# Side-chain changes in a minibinder against a DUF6924 protein

The target is a DUF6924 domain-containing protein from Actinomycetes.

Target sequence: MTKLLPETPAVPVVRTDFSDQAAWERVKAGIGWVTPDEFKADVTFVDDPTFEGVPVADLLERLPKGGGHALLLVVDETTIRSPEYPVLVVDLGSEPDPEDDWPGEPAGRSFRALPHTIQEIENNLSIANMDWEEFADDVDDDGVRRQHMLYGGVENLADAKAVG

Starting binder sequence: SEEEARQEYAKSQAREILEEIRASSLDHLSPEDRRFVERAADFLQKVARGGEQALPSFRPDTRSSRAIIERIRRLLRQ

Computed backbone of the complex, before any changes:
């Protein structure tokens, strides 16, 4: 029986790797980083073992009807096994908007981002203040976004322990 | 300077939209649309106050930042 992702009040962070609870806790702390300007990513953690090992393509098919989020965040094996914990950021697309002459965007494109950078990604995409490409085109050569636009790399944080 | 003028314009636009939100009822909006308006209002409040992160991020002379304004106004018209 295929279980749907739950409706969540904030952007879902879906856990698909359950091999390391301490790493999971570190990833949650990094995503939950509160900036000096008191911004934080508005997320709901989906910590349900029935999603263990589920690939992104299947997660997209399990999205609840009426979900209104701009993105899906996935904490998978790659995240947990990497010392920098690169989180998978998945575009959930957008509906066509005839009043704005916008044809829409299908769900499914993605990139990786370090947990502390999730704050600006979620905040700006959820309110449509920035376009997907402004983040997705600003990744390192290995496809990972490591730099927060204002605060830089994880080594620059006043509380580096909170992100990893 | 040019950047200071742009920032004052951004603050002014944020205040204008915030007044429009305050003048409106959000009771007719879906939960998702209400969450969007409330999230956007919080961001715009930080812009209006000159927040270190919010103020440089909001550029209402660009297509992206105008999208927030247009979406809010569309939702308030419902």
């Amino acid at each position: 029986m295929t279980k749907l992702l739950p409706e969540t009040p904030a952007v879902p962070v879906v856990r698909t790797d359950f091999s390391d609870q301490a790493a999971w806790e570190r990833v949650k702390a990094g995503i939950g980083w509160v900036t000096p300007d008191e911004f934080k990513a508005d997320v709901t953690f989906v910590d349900d073992p029935t999603f263990e090992g589920v690939p992104v393509a299947d997660l997209l098919e399990r999205l609840p009807k009426g979900g209104g989020h701009a993105l899906l965040l996935v904490v998978d094996e790659t995240t947990i096994r990497s010392p920098e914990y690169p989180v998978l950021v998945v575009d959930l697309g957008s509906e066509p908007d005839p009043e704005d002459d916008w044809p829409g965007e299908p769900a499914g494109r993605s990139f990786r981002a370090l947990p502390h950078t999730i704050q600006e990604i979620e905040n700006n995409l959820s309110i449509a203040n920035m376009d997907w490409e402004e983040f997705a085109d600003d990744v390192d050569d290995d496809g990972v976004r490591r730099q927060h636009m204002l605060y830089g790399g994880v080594e620059n944080l006043a509380d580096a322990k909170a992100v990893g | 300077s040019e950047e200071e003028a742009r920032q004052e314009y951004a603050k002014s636009q944020a205040r204008e939209i915030l007044e429009e939100i305050r003048a409106s009822s959000l009771d007719h909006l879906s939960p998702e649309d209400r969450r969007f308006v409330e999230r956007a209002a919080d961001f715009l409040q930080k812009v209006a106050r000159g927040g270190e992160q919010a103020l440089p991020s909001f550029r209402p002379d660009t297509r992206s930042s105008r999208a927030i304004i247009e979406r809010i106004r569309r939702l308030l018209r419902q």

All structures and effects described here are computer predictions, and none has been confirmed by experiment.

## Trial 1: R35->F

In helix 2 of the binder, R35->F gives a predicted loss. The arginine forms a salt bridge with target D42 and rests against target P9, hydrogen-bonding to its backbone. Phenylalanine can supply neither polar interaction, a likely reason for the loss, although its own placement is uncertain. The starting design remains the template, the best design so far on which each mutation is made.

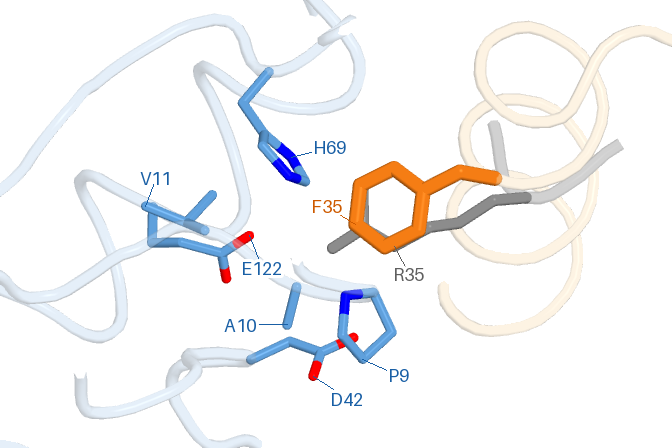
Binder mutation R35->F, with the old side chain in gray, the new one in orange, and target residues including P9 and D42 in blue. Here and below, any dashes link polar atoms that lie close in one sampled model; a bond that most other predictions lack is treated as absent in the text.

## Trial 2: G51->S

The loop mutation G51->S is predicted to be advantageous. Glycine only grazes target D37, whereas serine forms a hydrogen bond with it. A small hydroxyl group suits an aspartate partner, and this bond probably accounts for the gain, even though binder R35 stops packing against target P9. S51 joins the template.

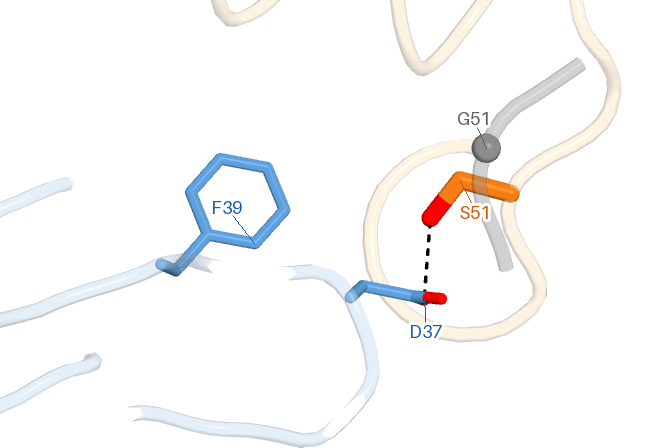
Binder mutation G51->S beside target D37 and F39.

## Trial 3: E52->N

With E52->N in helix 3, predicted affinity is lower. The glutamate makes only glancing contact with target D37 and L150, while the asparagine variant has a backbone hydrogen bond to D37. These contacts do not explain the loss. The template keeps E52.

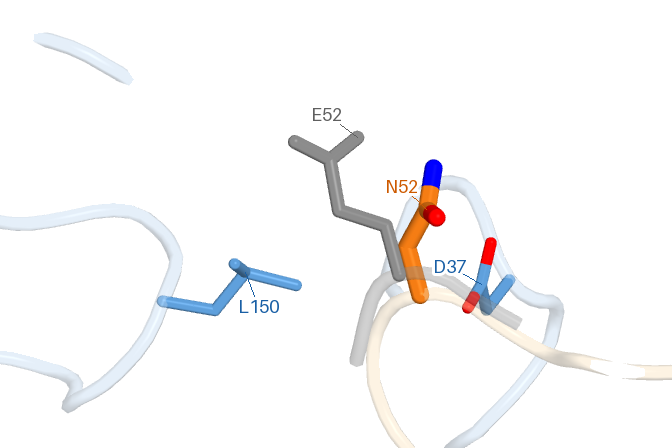
Binder mutation E52->N with target D37 and L150.

## Trial 4: Q53->S

A large predicted loss follows Q53->S in helix 3. The glutamine hydrogen-bonds to target T35 and Q119, lies against target T35, D37, F39 and L150, and bonds through its backbone to D37. The serine variant cannot be placed reliably, but so short a side chain is unlikely to reach both T35 and Q119 or fill the same space. The mutation is dropped.

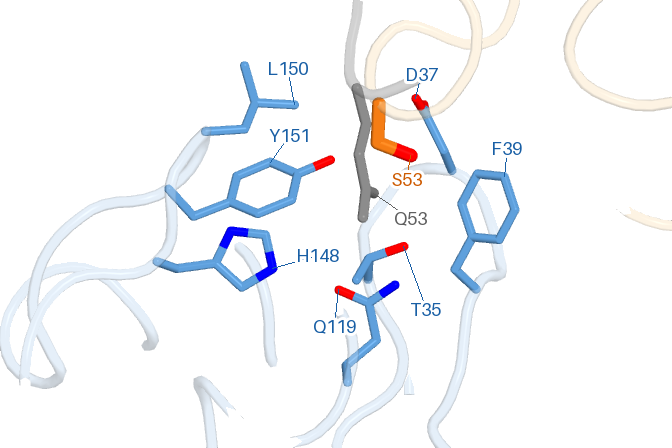
Binder mutation Q53->S among target residues including T35, F39, Q119 and L150.

## Trial 5: Q53->M

At the same position, Q53->M is predicted to be severely damaging, and the template keeps Q53. The model gives no dependable contacts for methionine. It has roughly the reach of glutamine but lacks the amide that bonds to target T35 and Q119. Together with the serine result, this suggests that the site needs both length and a hydrogen-bonding tip.

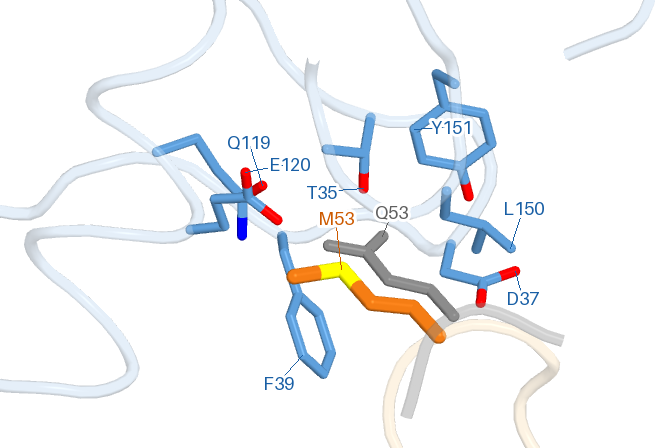
Binder mutation Q53->M with nearby target residues including T35, D37, F39 and Q119.

## Trial 6: S64->A

In helix 4, S64->A lowers predicted affinity. The template's serine sits against target M130, and where the alanine would sit is unclear. The mutation removes only a hydroxyl group, so a polar role seems plausible, especially as this serine hydrogen-bonds to target D131 in the starting design. S64 stays.

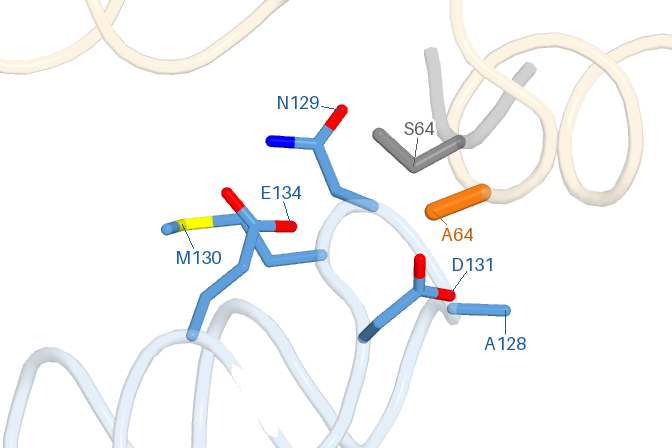
Binder mutation S64->A near target N129, M130, D131 and E134.

## Trial 7: F43->Y

The helix 2 mutation F43->Y brings a predicted loss and is not kept. Phenylalanine nestles against target F39, I127 and N129, a largely nonpolar patch. No reliable arrangement emerges for tyrosine. Its added hydroxyl may crowd the patch or become buried without a suitable hydrogen-bond partner.

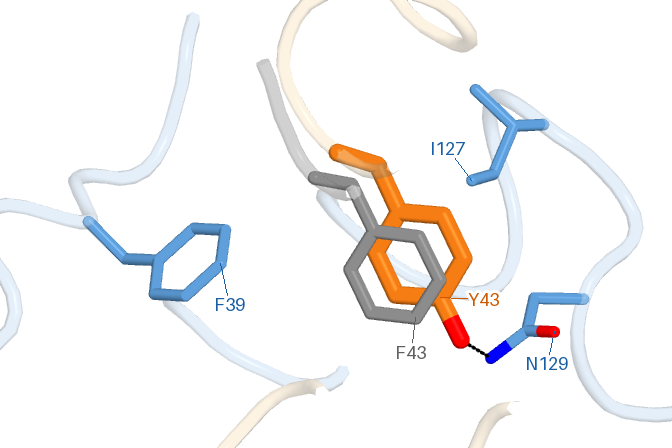
Binder mutation F43->Y with target F39, I127 and N129.

## Trial 8: R35->I

Predicted affinity falls with R35->I, so the template is unchanged. The arginine pairs with target D42 and donates a hydrogen bond to the backbone of target P9. Isoleucine, whose position is unresolved, has no side-chain group for either job. Aromatic and branched replacements both fall short, suggesting that hydrophobic bulk cannot stand in for arginine's charged tip.

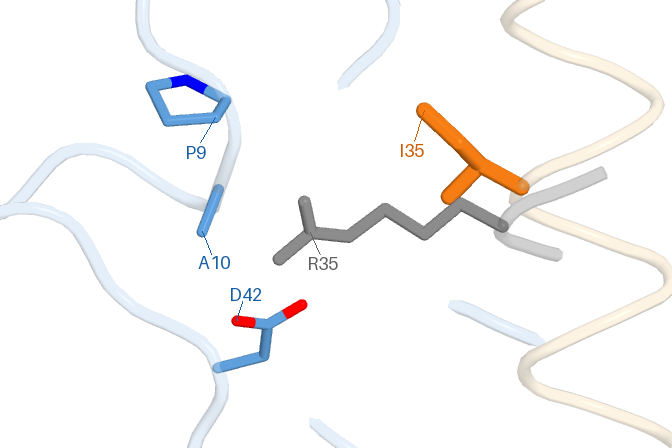
Binder mutation R35->I beside target P9, A10 and D42.

## Trial 9: I68->K

I68->K, in helix 4, is predicted to be damaging. Isoleucine rests on target I127. Lysine keeps that contact, touches target A128 and hydrogen-bonds to target N129.

The surrounding interface also shifts. Binder Q53 and S57 lose their backbone hydrogen bonds to target D37 and N129, respectively. Binder S65 trades its bond to the N129 side chain for bonds to the target backbone at A128 and N129, and binder R35 packs against target P9 again. The lost bonds, or the cost of placing a charge beside a nonpolar residue, may outweigh the additions. The template retains I68.

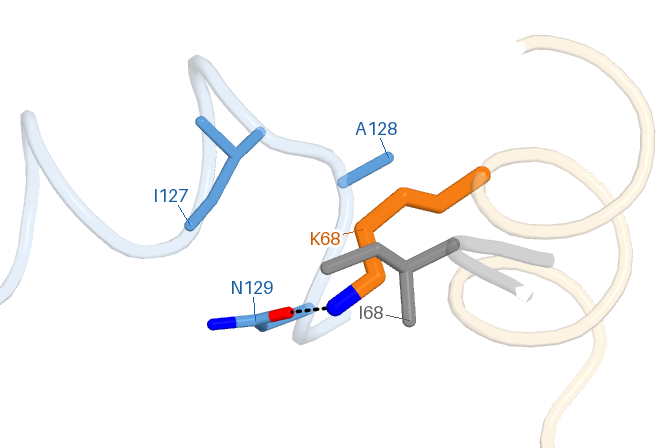
Binder mutation I68->K with target I127, A128 and N129.

## Trial 10: F43->S

F43->S produces a large predicted loss. It removes the ring that lies against target F39, I127 and N129, and the variant has no trustworthy modelled fit. A small polar residue probably leaves this patch uncovered. That would explain why serine fares worse than tyrosine, which at least keeps the ring. F43 remains in the template.

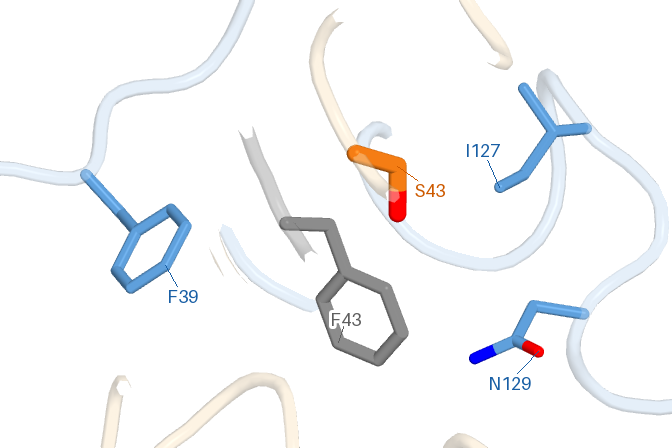
Binder mutation F43->S next to target F39, I127 and N129.

## Trial 11: P56->A

With P56->A in helix 3, predicted affinity is much higher, and the variant becomes the template. Neither residue makes consistent contact with the target, so direct interactions do not explain the gain. Proline lacks a backbone NH and tends to distort helices, whereas alanine favors them. The mutation may therefore help this helix present binder Q53 and S57 to the target.

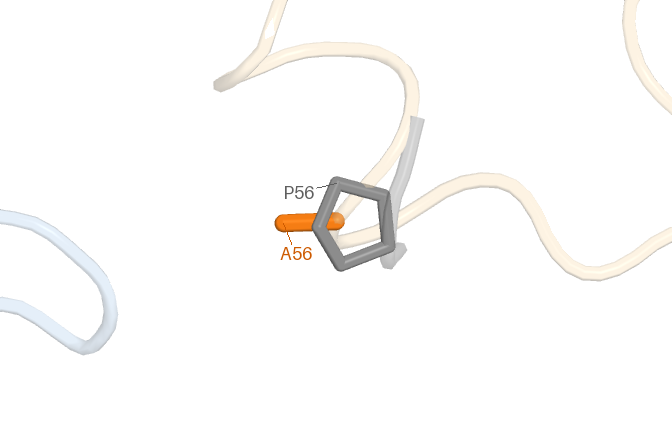
Binder mutation P56->A, with no target residue close enough to be drawn.

## Trial 12: R39->Y

In helix 2, R39->Y is predicted to be highly damaging. The arginine lies against target D42, forms salt bridges with it and target E122, and hydrogen-bonds to target S126. Tyrosine's contacts cannot be assigned with confidence, but a neutral ring cannot replace those salt bridges. Their loss is the likely cause, and R39 is retained.

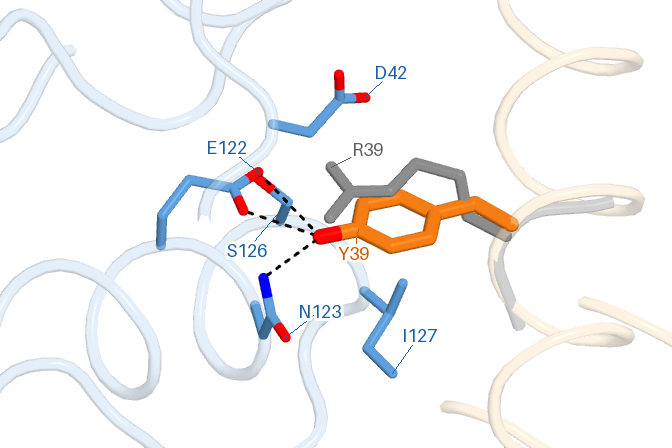
Binder mutation R39->Y among target residues including D42, E122 and S126.

## Trial 13: S65->N

The helix 4 mutation S65->N is predicted to be tolerated, with little net change. Serine hydrogen-bonds to target N129, which asparagine only brushes. Meanwhile, binder S64 gains hydrogen bonds to the side chain and backbone of target D131, perhaps offsetting the lost bond. With no clear advantage, the template keeps S65.

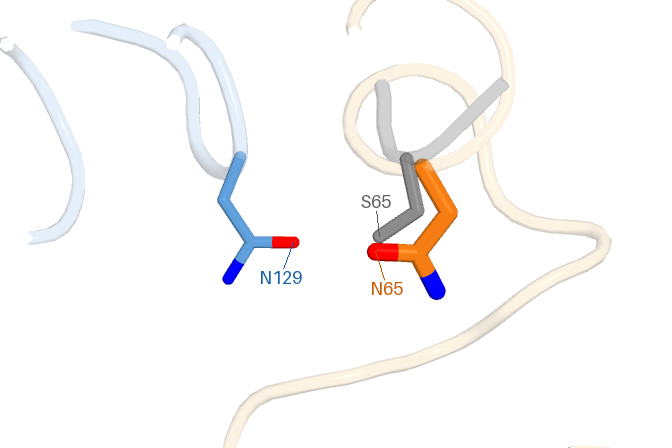
Binder mutation S65->N beside target N129.

## Trial 14: A67->L

Predicted affinity is about the same after A67->L in helix 4. Alanine scarcely reaches target A128, and leucine makes similarly faint contact with target D100. The position appears to lie at the rim of the interface, where extra hydrophobic bulk finds little to cover. The mutation is not carried forward.

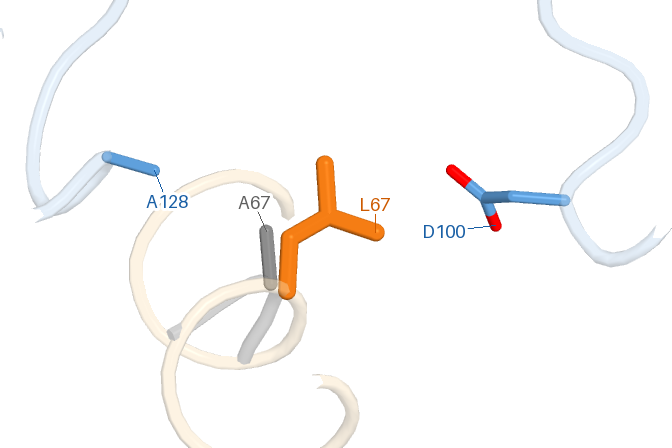
Binder mutation A67->L with target D100 and A128.

## Trial 15: S57->P

S57->P, in helix 3, sharply lowers predicted affinity. The serine's backbone hydrogen bond to target N129 gives way to proline packing against target N124 and M130. Binder S65 also loses its bond to N129, although binder S64 gains one to target D131. Proline's rigid ring and missing NH probably disrupt the bonding around N129 more than the new contacts can repay. S57 stays.

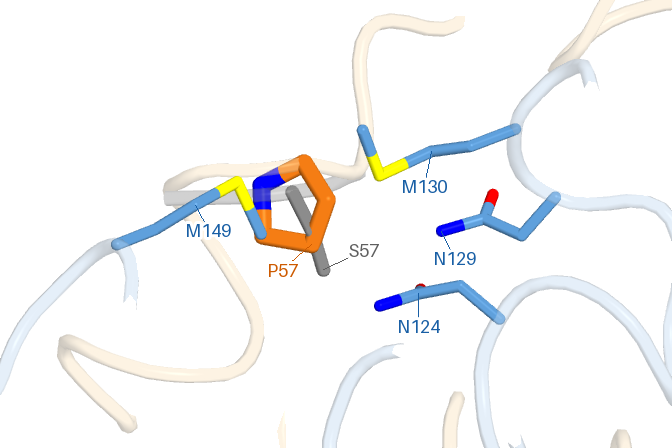
Binder mutation S57->P near target N124, N129, M130 and M149.

## Trial 16: I68->M

A predicted gain accompanies I68->M in helix 4. Isoleucine contacts target I127, while methionine lies against both I127 and N129. Binder S64 and S65 also gain hydrogen bonds to the backbone of target N129. A flexible, unbranched side chain seems to fit this surface well when it does not carry lysine's charge. M68 enters the template.

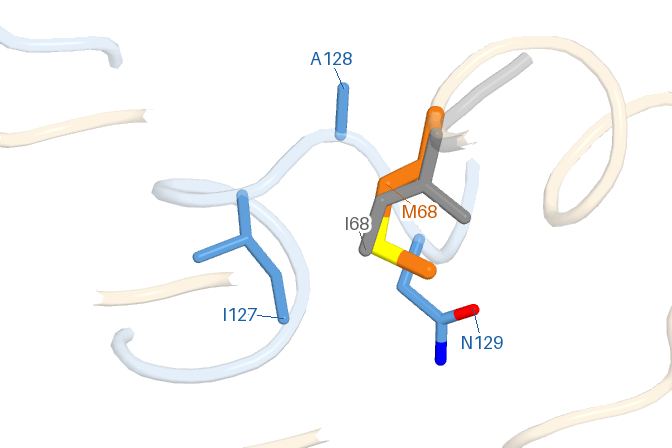
Binder mutation I68->M beside target I127, A128 and N129.

## Trial 17: M68->H

M68->H results in a large predicted loss. Histidine hydrogen-bonds to the backbone of target I127 and touches I127 and A128, but gives up methionine's packing against target N129. Binder S64 also loses a hydrogen bond to target E134. As with lysine, a new polar bond seems a poor exchange for well-fitted nonpolar packing. The template keeps M68.

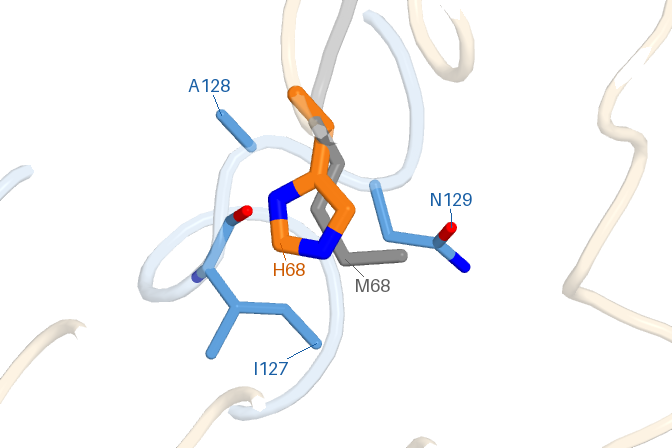
Binder mutation M68->H with target I127, A128 and N129.

## Trial 18: E52->T

In helix 3, E52->T leaves predicted affinity essentially unchanged and is not adopted. In this template, glutamate and threonine both make a backbone hydrogen bond to target D37 and rest against target L150. The negative charge thus appears dispensable here, and the earlier loss with asparagine remains unexplained.

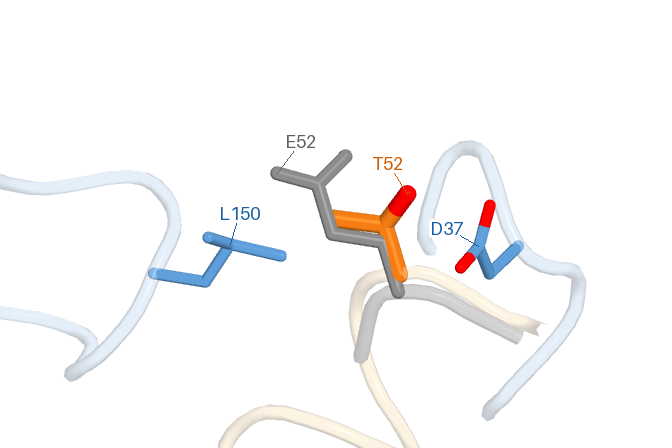
Binder mutation E52->T next to target D37 and L150.

## The final design

The best design carries G51->S/P56->A/I68->M. Its predicted affinity is much higher than that of the starting design, and its interface is modelled with confidence.

Final binder sequence: SEEEARQEYAKSQAREILEEIRASSLDHLSPEDRRFVERAADFLQKVARGSEQALASFRPDTRSSRAMIERIRRLLRQ

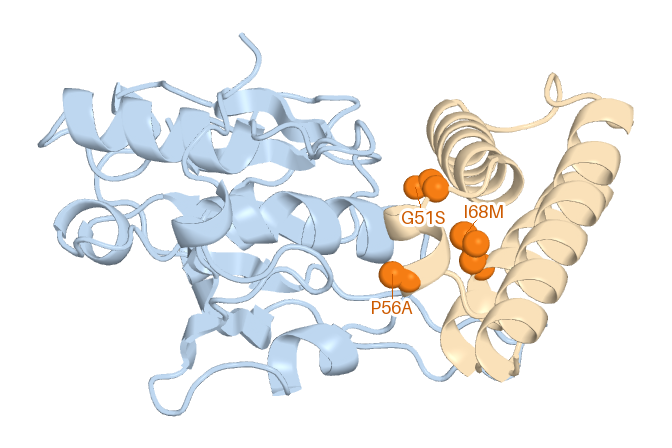
The whole final complex, with the target in pale blue, the binder in pale orange, and the side chains changed by G51->S/P56->A/I68->M as orange spheres.

## What this target wants from a binder

On binder helix 2, the predictions favor arginines at 35 and 39, both pairing with target D42 and the latter also with target E122. They favor phenylalanine at 43, against target F39, I127 and N129. Hydrophobic or aromatic replacements for the arginines are disfavored, as is adding a hydroxyl to the F43 ring or, especially, removing the ring.

In the binder's loop and helix 3, the preferred residues are serine at 51, bonding to target D37, and glutamine at 53, reaching target T35 and Q119. Neither a short polar nor a long nonpolar side chain substitutes for Q53. Alanine at 56 and serine at 57 are strongly favored over proline. Position 52 accepts glutamate or threonine, while asparagine is predicted to be damaging.

On binder helix 4, the predictions favor serine at 64, serine or asparagine at 65, and flexible, nonpolar methionine at 68, against target I127 and N129. Position 67 tolerates either alanine or leucine. The predictions argue against lysine or histidine at 68, even though each makes a hydrogen bond of its own.